# A Two-Helix Minibinder on a Putative rRNA Nuclease

## An arginine among lysines

Let us begin with an arginine, set among lysines near the start of a helix. It belonged to our target, a putative pre-16S rRNA nuclease from Eubacteriales, and facing it was a 71-residue minibinder. All the structures and binding effects here were computed, not measured, and the predictions may be mistaken.

The target sequence: MKILGIDLGHARTGFAVSDESGFLASPIGVVPSYNWEKLLPVAAEKIKETGAQKAVVGLPKNMDGTEGESAQNARAFGEKLEALAKVPIIFWDERCTTITAHGYLNESNVRGKKRKAVVDAVAATVILQGYLDAERLKK

The starting binder: NKEREEEREMDEEMILRSEAFIEFLREAMEEVMELDDGDEDEMEMMLRWIRSLVRFWQRKKRRYQRRLAAL

Backbone model:
């Protein structure tokens, strides 16, 4: 099944999608993080356009493992998206994966709008790939 | 047979997808290097991170290449 990956950021929201068999994630774009009246339909349209049957939303926890406002927002976004798009939403904590590069992304003080855009374009793909790899190990 | 052909086609697709994302990452490294803001520490940290992702996806690609060669 195809699975959509979502990285809900403050300024930008990134999207990725898996292949039909769920082996590899690929980036499909970044949009501004509009207010949710606009962002939720955009995310739902990405699910529809890709034919994804599930979506994975990154869960940005604090360095100490607690959930702050960003994680709470990601959960609320996912619940509203599930109601709108009618597909299961999985919250994925990237810290619980064997793919290690995302820790640099969360801890880096990346400057410049262009460098930040590059990071955001990659992050959704890494989040989705971590989920796909973890699911493959369970089988 | 059909089953073997489907496996071959799947491995070929995975190789192409891995190559596409590796190229995406290489283009991202070029964009990072072209920024003229003078913050070399942040630039080096981003480049190191992206290079680790390139290595990760190269390993995935090589796994599929080996599977394809064995068919």
């Amino acid at each position: 099944m195809k699975i959509l990956g979502i990285d809900l950021g403050h300024a930008r929201t990134g999207f990725a999608v898996s292949d039909e068999s769920g082996f590899l994630a690929s980036p499909i774009g970044v949009v501004p993080s509009y207010n949710w009246e606009k962002l939720l339909p955009v995310a739902a349209e990405k699910i529809k356009e890709t034919g994804a049957q599930k979506a994975v939303v990154g869960l940005p926890k604090n360095m100490d493992g607690t959930e702050g406002e960003s994680a709470q927002n990601a959960r609320a976004f996912g619940e509203k998206l599930e109601a709108l798009a009618k597909v299961p939403i999985i919250f994925w904590d990237e810290r619980c994966t064997t793919i290690t590069a995302h820790g640099y992304l969360n801890e880096s003080n990346v400057r410049g709008k262009k460098r930040k855009a590059v990071v955001d374009a990659v992050a959704a793909t890494v989040i989705l790939q971590g989920y796909l790899d973890a699911e493959r190990l369970k089988k | 047979n059909k089953e073997r052909e489907e496996e071959r086609e799947m491995d070929e697709e995975m190789i192409l997808r891995s190559e596409a994302f590796i190229e995406f990452l290489r283009e991202a490294m070029e964009e990072v290097m072209e920024l003229d803001d003078g913050d070399e520490d942040e630039m080096e940290m981003m480049l190191r991170w992206i290079r680790s992702l390139v290595r990760f996806w190269q390993r995935k690609k090589r796994r599929y290449q080996r599977r394809l060669a064995a068919l």

That arginine was Arg115. The binder's loop lay against it, while the two binder helices ran across a greasy patch around target Val122 and Val126 toward Phe23 and Leu24. A script chose the substitutions, making each mutant from the parent, the best design up to that point.

## Along the first helix

Carrying p.Ala20Lys, the modelled complex appeared about as stable as the parent's. Neither alanine nor lysine held a steady contact with the target, so the added charge presumably had no partner. The parent stayed.

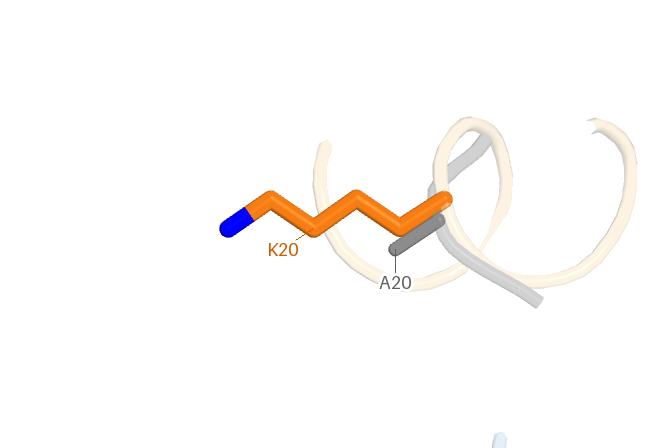
Binder p.Ala20Lys, with no target residue near enough to draw; close-ups show the old side chain in gray, the new in orange and target residues in blue. These views use one predicted model apiece and draw its polar contacts as dashes; the text goes by what most predictions agree on, which may be fewer bonds.

With p.Phe24Trp, the complex was predicted to form less readily. Phenylalanine had rested on target Pro27 and Ala121; tryptophan traded Pro27 for Val122, and binder Leu25, Glu31 and Met43 lost contacts. The larger ring may have crowded the interface, and we kept phenylalanine.

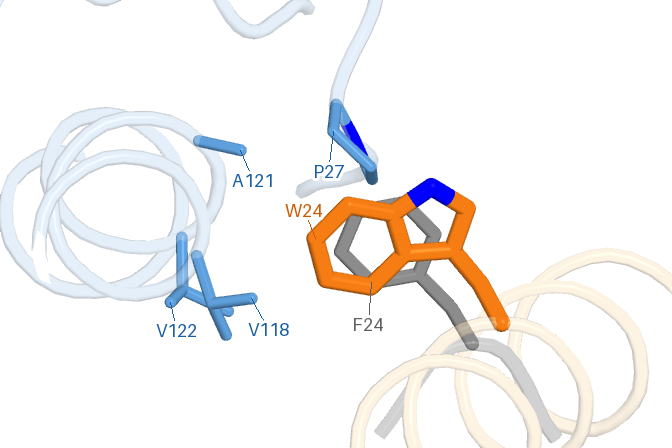
Binder p.Phe24Trp with target Pro27, Val118, Ala121 and Val122.

For p.Glu13Arg against the parent, the computed verdict was better. Glutamate had only grazed target Asp19. Arginine lay against target Phe23, and the binder shifted, bringing its Leu16 onto that ring and its Arg17 into a hydrogen bond with the backbone of target Gly22. The new seating apparently outweighed the like charge of nearby target Arg136. This became the parent.

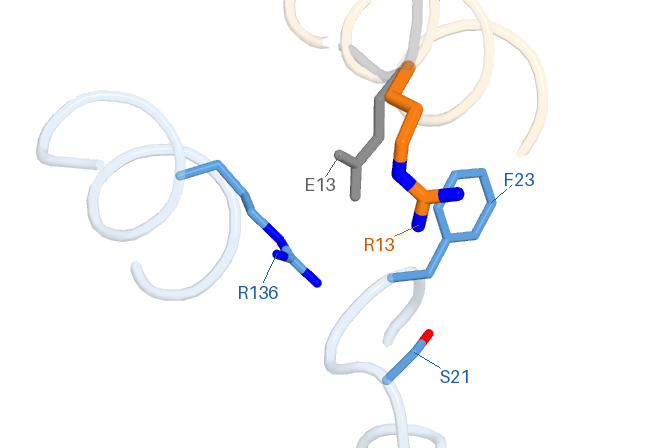
Binder p.Glu13Arg with target Ser21, Phe23 and Arg136.

## The second helix and the loop

The p.Arg67Gln mutant was predicted to bind far more weakly than the parent, and was dropped. Neither residue touched the target steadily, yet the binder moved and lost the new contacts of its Leu16 and Arg17. Local contacts did not explain why.

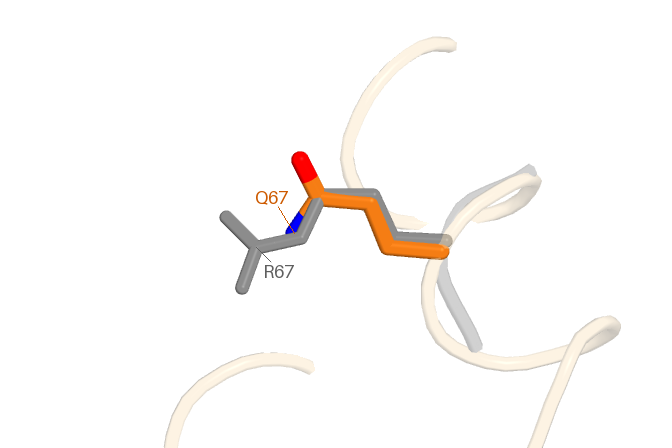
Binder p.Arg67Gln, with no target residue close enough to be drawn.

With p.Glu31Gln + p.Leu35Ala + p.Glu42Phe + p.Leu53Met, the modelled complex appeared less stable. Binder Glu42 had hydrogen-bonded to the backbone of target Arg111 and Gly112 and paired with Arg115, which a phenylalanine side chain cannot do. Ala35 lost leucine's hold on target Lys114 and Arg115. The binder adopted a different pose, with Phe42 over by target Arg12. No single substitution could be blamed, and none was kept.

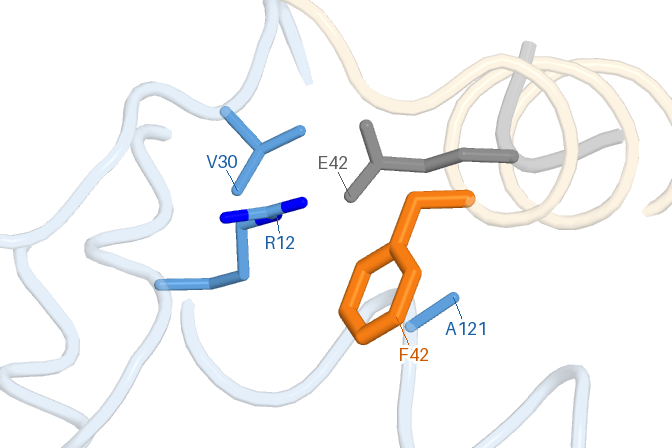
Binder p.Glu42Phe with target Arg12, Val30 and Ala121.

Given p.Asp37Asn + p.Phe56His, the complex was expected to form more readily. Asparagine replaced the salt bridge to target Arg115 with a hydrogen bond, while histidine gave up phenylalanine's contact with target Thr97. Binder Met10 also reached target Lys139. These contacts offered no clear reason for the gain, and the pair went forward together.

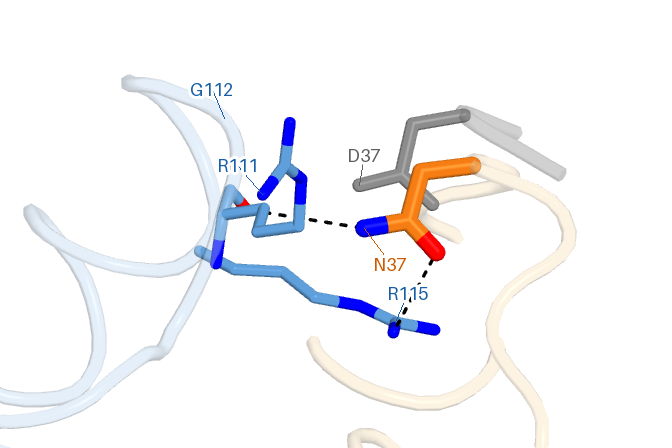
Binder p.Asp37Asn with target Arg111, Gly112 and Arg115.

## Between Phe23 and the basic stretch

Next came p.Arg13Glu, and the prediction read better than the parent. But had we not just removed that glutamate? We had, from a binder that sat differently. Here it kept the contact with target Phe23 and replaced the like-charge encounter at Arg136 with a salt bridge, while binder Met10 and Met14 gained target Leu137. The preferred charge seemed to depend on the pose. This was our new parent.

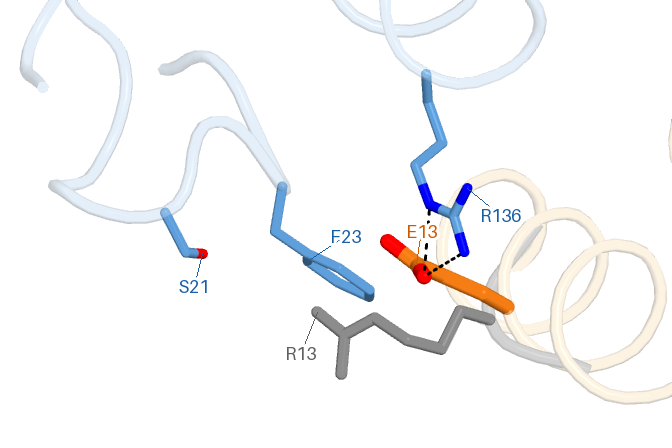
Binder p.Arg13Glu with target Ser21, Phe23 and Arg136.

For p.Glu13Asp + p.Ala28Glu + p.Met43Ser + p.Lys60Leu, predicted binding was far weaker. Aspartate, a carbon shorter than glutamate, held neither target Phe23 nor Arg136, and leucine could not keep Lys60's salt bridge to target Asp133. Glu28 touched target Val118 and Ser43 hydrogen-bonded to Arg115, but the binder shifted and its first helix left Leu137. The lost charge pairs were plausible culprits, though neither was isolated. The parent stood.

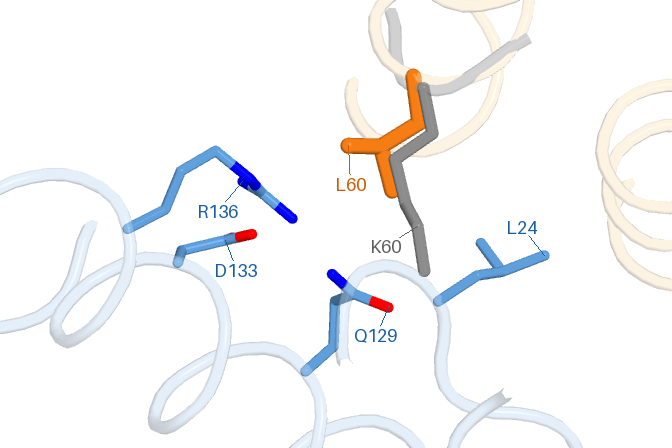
Binder p.Lys60Leu with target Leu24, Gln129, Asp133 and Arg136.

Carrying p.Met46Phe alone, the complex appeared far less stable in the model. Methionine had fitted among target Val110, Arg115 and Val119. The ring met Tyr104, Arg115 and Val118 instead, and the binder shifted, pulling its distant Glu13 off target Phe23 and Arg136. This spot probably needed a slim, flexible side chain, so methionine stayed.

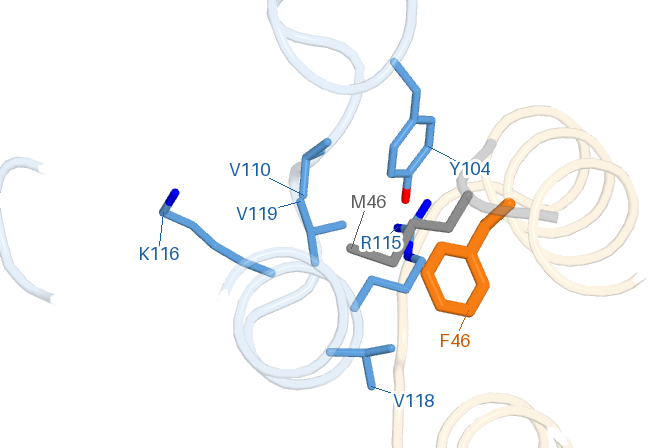
Binder p.Met46Phe with target Tyr104, Val110, Arg115, Val118 and Val119.

With p.Glu13Ile + p.Glu42Asp, the complex was predicted to form less readily. Isoleucine still touched target Arg136, but without the salt bridge or the Phe23 contact. Aspartate kept the hydrogen bond to the backbone of target Arg111, yet lost Gly112 and the bridge to Arg115. Either loss might have mattered, and we kept both glutamates.

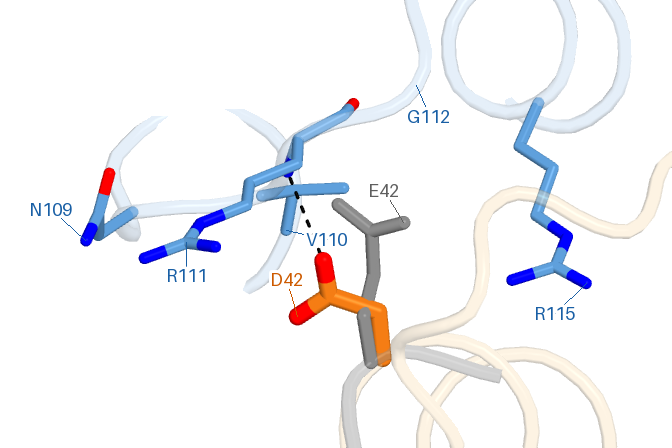
Binder p.Glu42Asp with target Val110, Arg111, Gly112 and Arg115.

## Around Arg115

The comparison of p.Val32Ile + p.Asn37Asp + p.Leu53Phe + p.Tyr64Phe with the parent came out better in the prediction. The hydrophobic newcomers kept their predecessors' target partners: Arg115 and Val118 for Ile32, Val126 for Phe53, Leu137 for Phe64. Asn37 had bonded only to target Arg115, whereas aspartate formed a salt bridge there and hydrogen-bonded to the backbone of Lys113, Lys114 and Arg115, although binder Glu42 lost its own bridge.

A carboxylate suits the free amide groups at the start of a helix. Still, an earlier pair had improved the prediction while removing this aspartate, so any benefit may have depended on context. All four substitutions entered the parent, with the credit undivided.

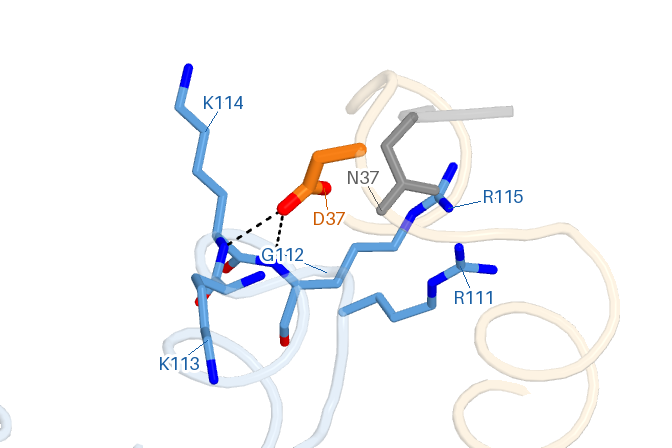
Binder p.Asn37Asp with target Gly112, Lys113, Lys114 and Arg115.

The p.Met14Ile + p.Phe21Ala + p.Asp37Glu + p.Lys60Gln mutant was predicted to bind far more weakly, and was discarded. It could not be placed reliably, so we had only the old contacts to reason from. Binder Phe21 had covered target Leu24, Thr125, Val126 and Gln129, far more than alanine could span. The other substitutions put at risk Met14's contact with target Leu137, Asp37's backbone bonds and Lys60's salt bridge.

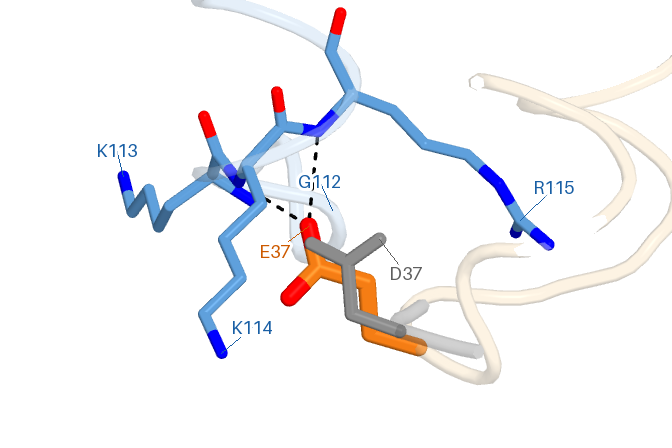
Binder p.Asp37Glu with target Gly112, Lys113, Lys114 and Arg115.

Carrying p.Met14Phe + p.Phe24Tyr + p.Met33Glu + p.Glu42Ala, the modelled complex appeared far less stable, and its arrangement was too uncertain to read. Alanine could not supply Glu42's bonds to the backbone of target Arg111 and Gly112. Added bulk at binder positions 14 and 24 might also have hurt, while Met33 had scarcely met the target. We kept the parent.

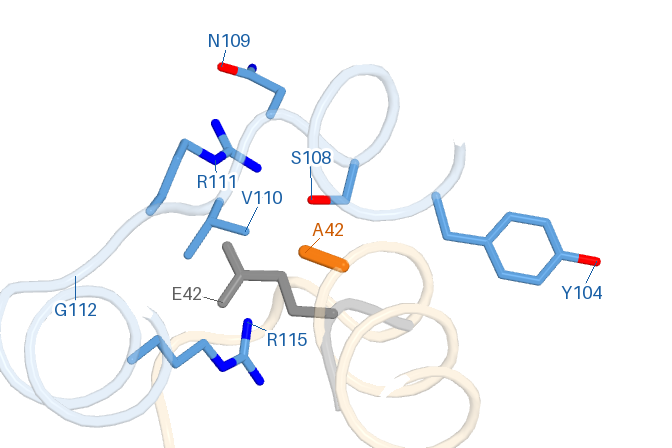
Binder p.Glu42Ala with target Tyr104, Val110, Arg111, Gly112 and Arg115.

## The valine patch and its flanks

With p.Glu13Asp + p.Phe53Met, the complex was expected to form far less readily. Methionine kept target Val126 and added Val122, but aspartate again made no steady contact. The binder shifted, and its Met10 left target Arg136 and Leu137. Suspicion fell on the shortened acid, without proof, and neither substitution was retained.

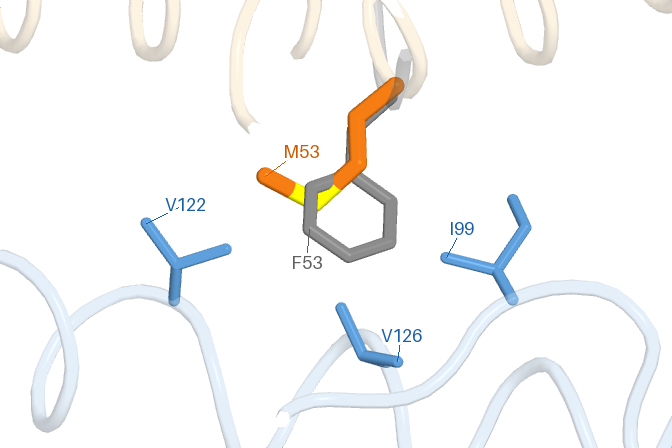
Binder p.Phe53Met with target Ile99, Val122 and Val126.

For p.Asp39Asn + p.Met46Phe, the computed verdict was far worse than the parent. Asparagine lost the salt bridge to target Arg111. Phe46 kept methionine's partners and added target Val118, yet the binder again shifted and its Glu13 left target Phe23. This echoed the result for the ring alone, and the pair was rejected.

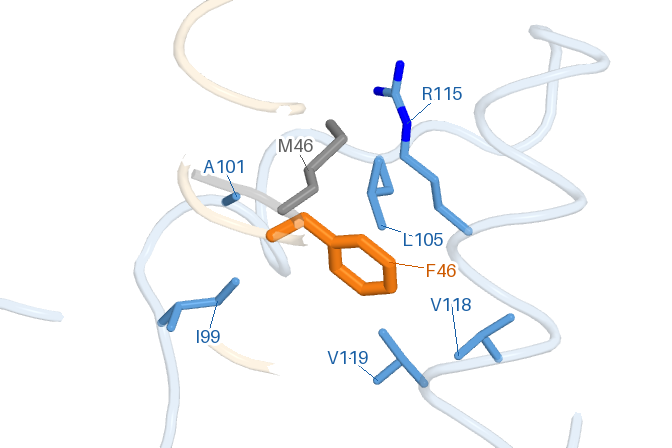
Binder p.Met46Phe with target Leu105, Arg115, Val118 and Val119.

The p.Phe53Asn mutant was predicted to bind about as strongly as the parent, which therefore stayed. The small polar side chain touched target Val126 just as the ring had. Apparently this position did not need to be aromatic, or even hydrophobic.

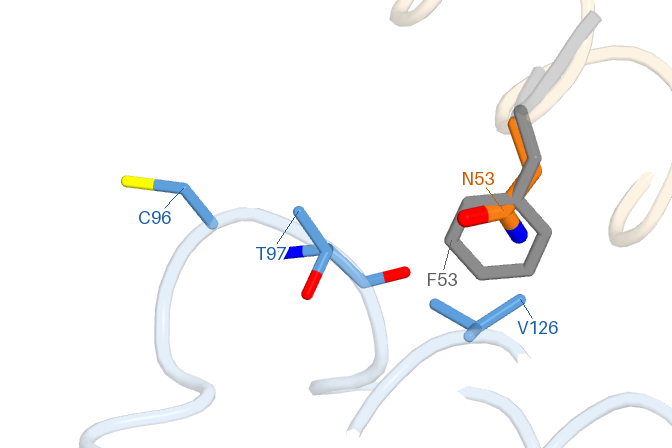
Binder p.Phe53Asn with target Cys96, Thr97 and Val126.

With p.Glu13Asp + p.Arg17Leu + p.Phe53Leu + p.Lys60Glu, the modelled complex appeared far less stable, and no dependable placement emerged. Binder Arg17 had hydrogen-bonded to the backbone of target Gly22 and Leu132 and, like Lys60, paired with Asp133. Leucine could do none of that, Glu60 would face a like charge, and Glu13 was shortened again. Together these probably dismantled the polar network, and the mutant was set aside.

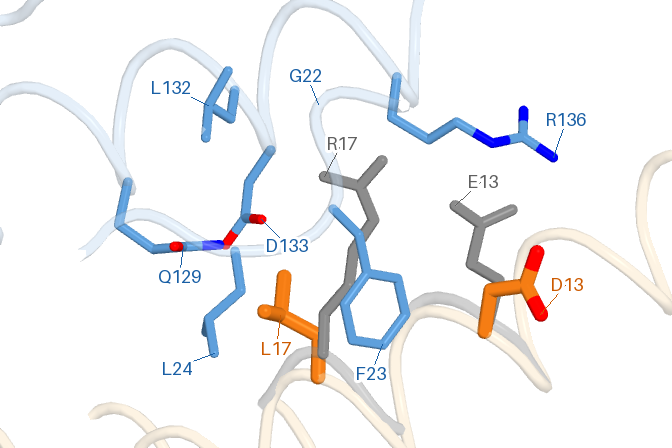
Binder p.Arg17Leu + p.Glu13Asp with target Gly22, Phe23, Leu132, Asp133 and Arg136.

## What this target asked of a binder

The best design overall was the parent produced by p.Val32Ile + p.Asn37Asp + p.Leu53Phe + p.Tyr64Phe: NKEREEEREMDEEMILRSEAFIEFLREAMEEIMELDDGDEDEMEMMLRWIRSFVRHWQRKKRRFQRRLAAL

It was predicted to bind far better than the start, with a confidently modelled interface. Positions 13 and 37 had returned to their original residues, leaving just p.Val32Ile + p.Leu53Phe + p.Phe56His + p.Tyr64Phe.

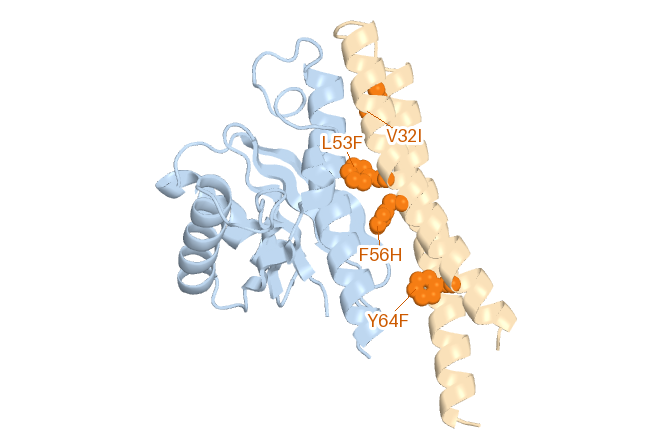
The whole final complex, with the target in pale blue, the binder in pale orange and side chains differing from the start as orange spheres.

So what did the predictions favor? At the target's basic stretch, from Arg111 to Arg115, they favored acids at binder positions 37, 39 and 42, pairing with arginines or bonding to backbone, although asparagine also served at 37. At the other end, they favored Glu13 reaching target Phe23 and Arg136 once the binder was suitably seated, Arg17 and Lys60 meeting target Asp133, and Met10, Met14 and Phe64 against target Leu137. Much of this rested on modelled contacts and grouped substitutions.

Between those ends, the favored surface was hydrophobic: binder Phe21, Phe24, Met46 and Trp49 over the target helix running through Val119, Val122 and Val126, with Trp49 never varied. Position 53 was forgiving, and position 20 accepted lysine in the starting pose. The predictions argued against tryptophan at 24, phenylalanine at 46 and, for unexplained reasons, glutamine in place of Arg67. They also disfavored every combination that shortened the glutamate at 13 or 42, or removed the positive charge at 60.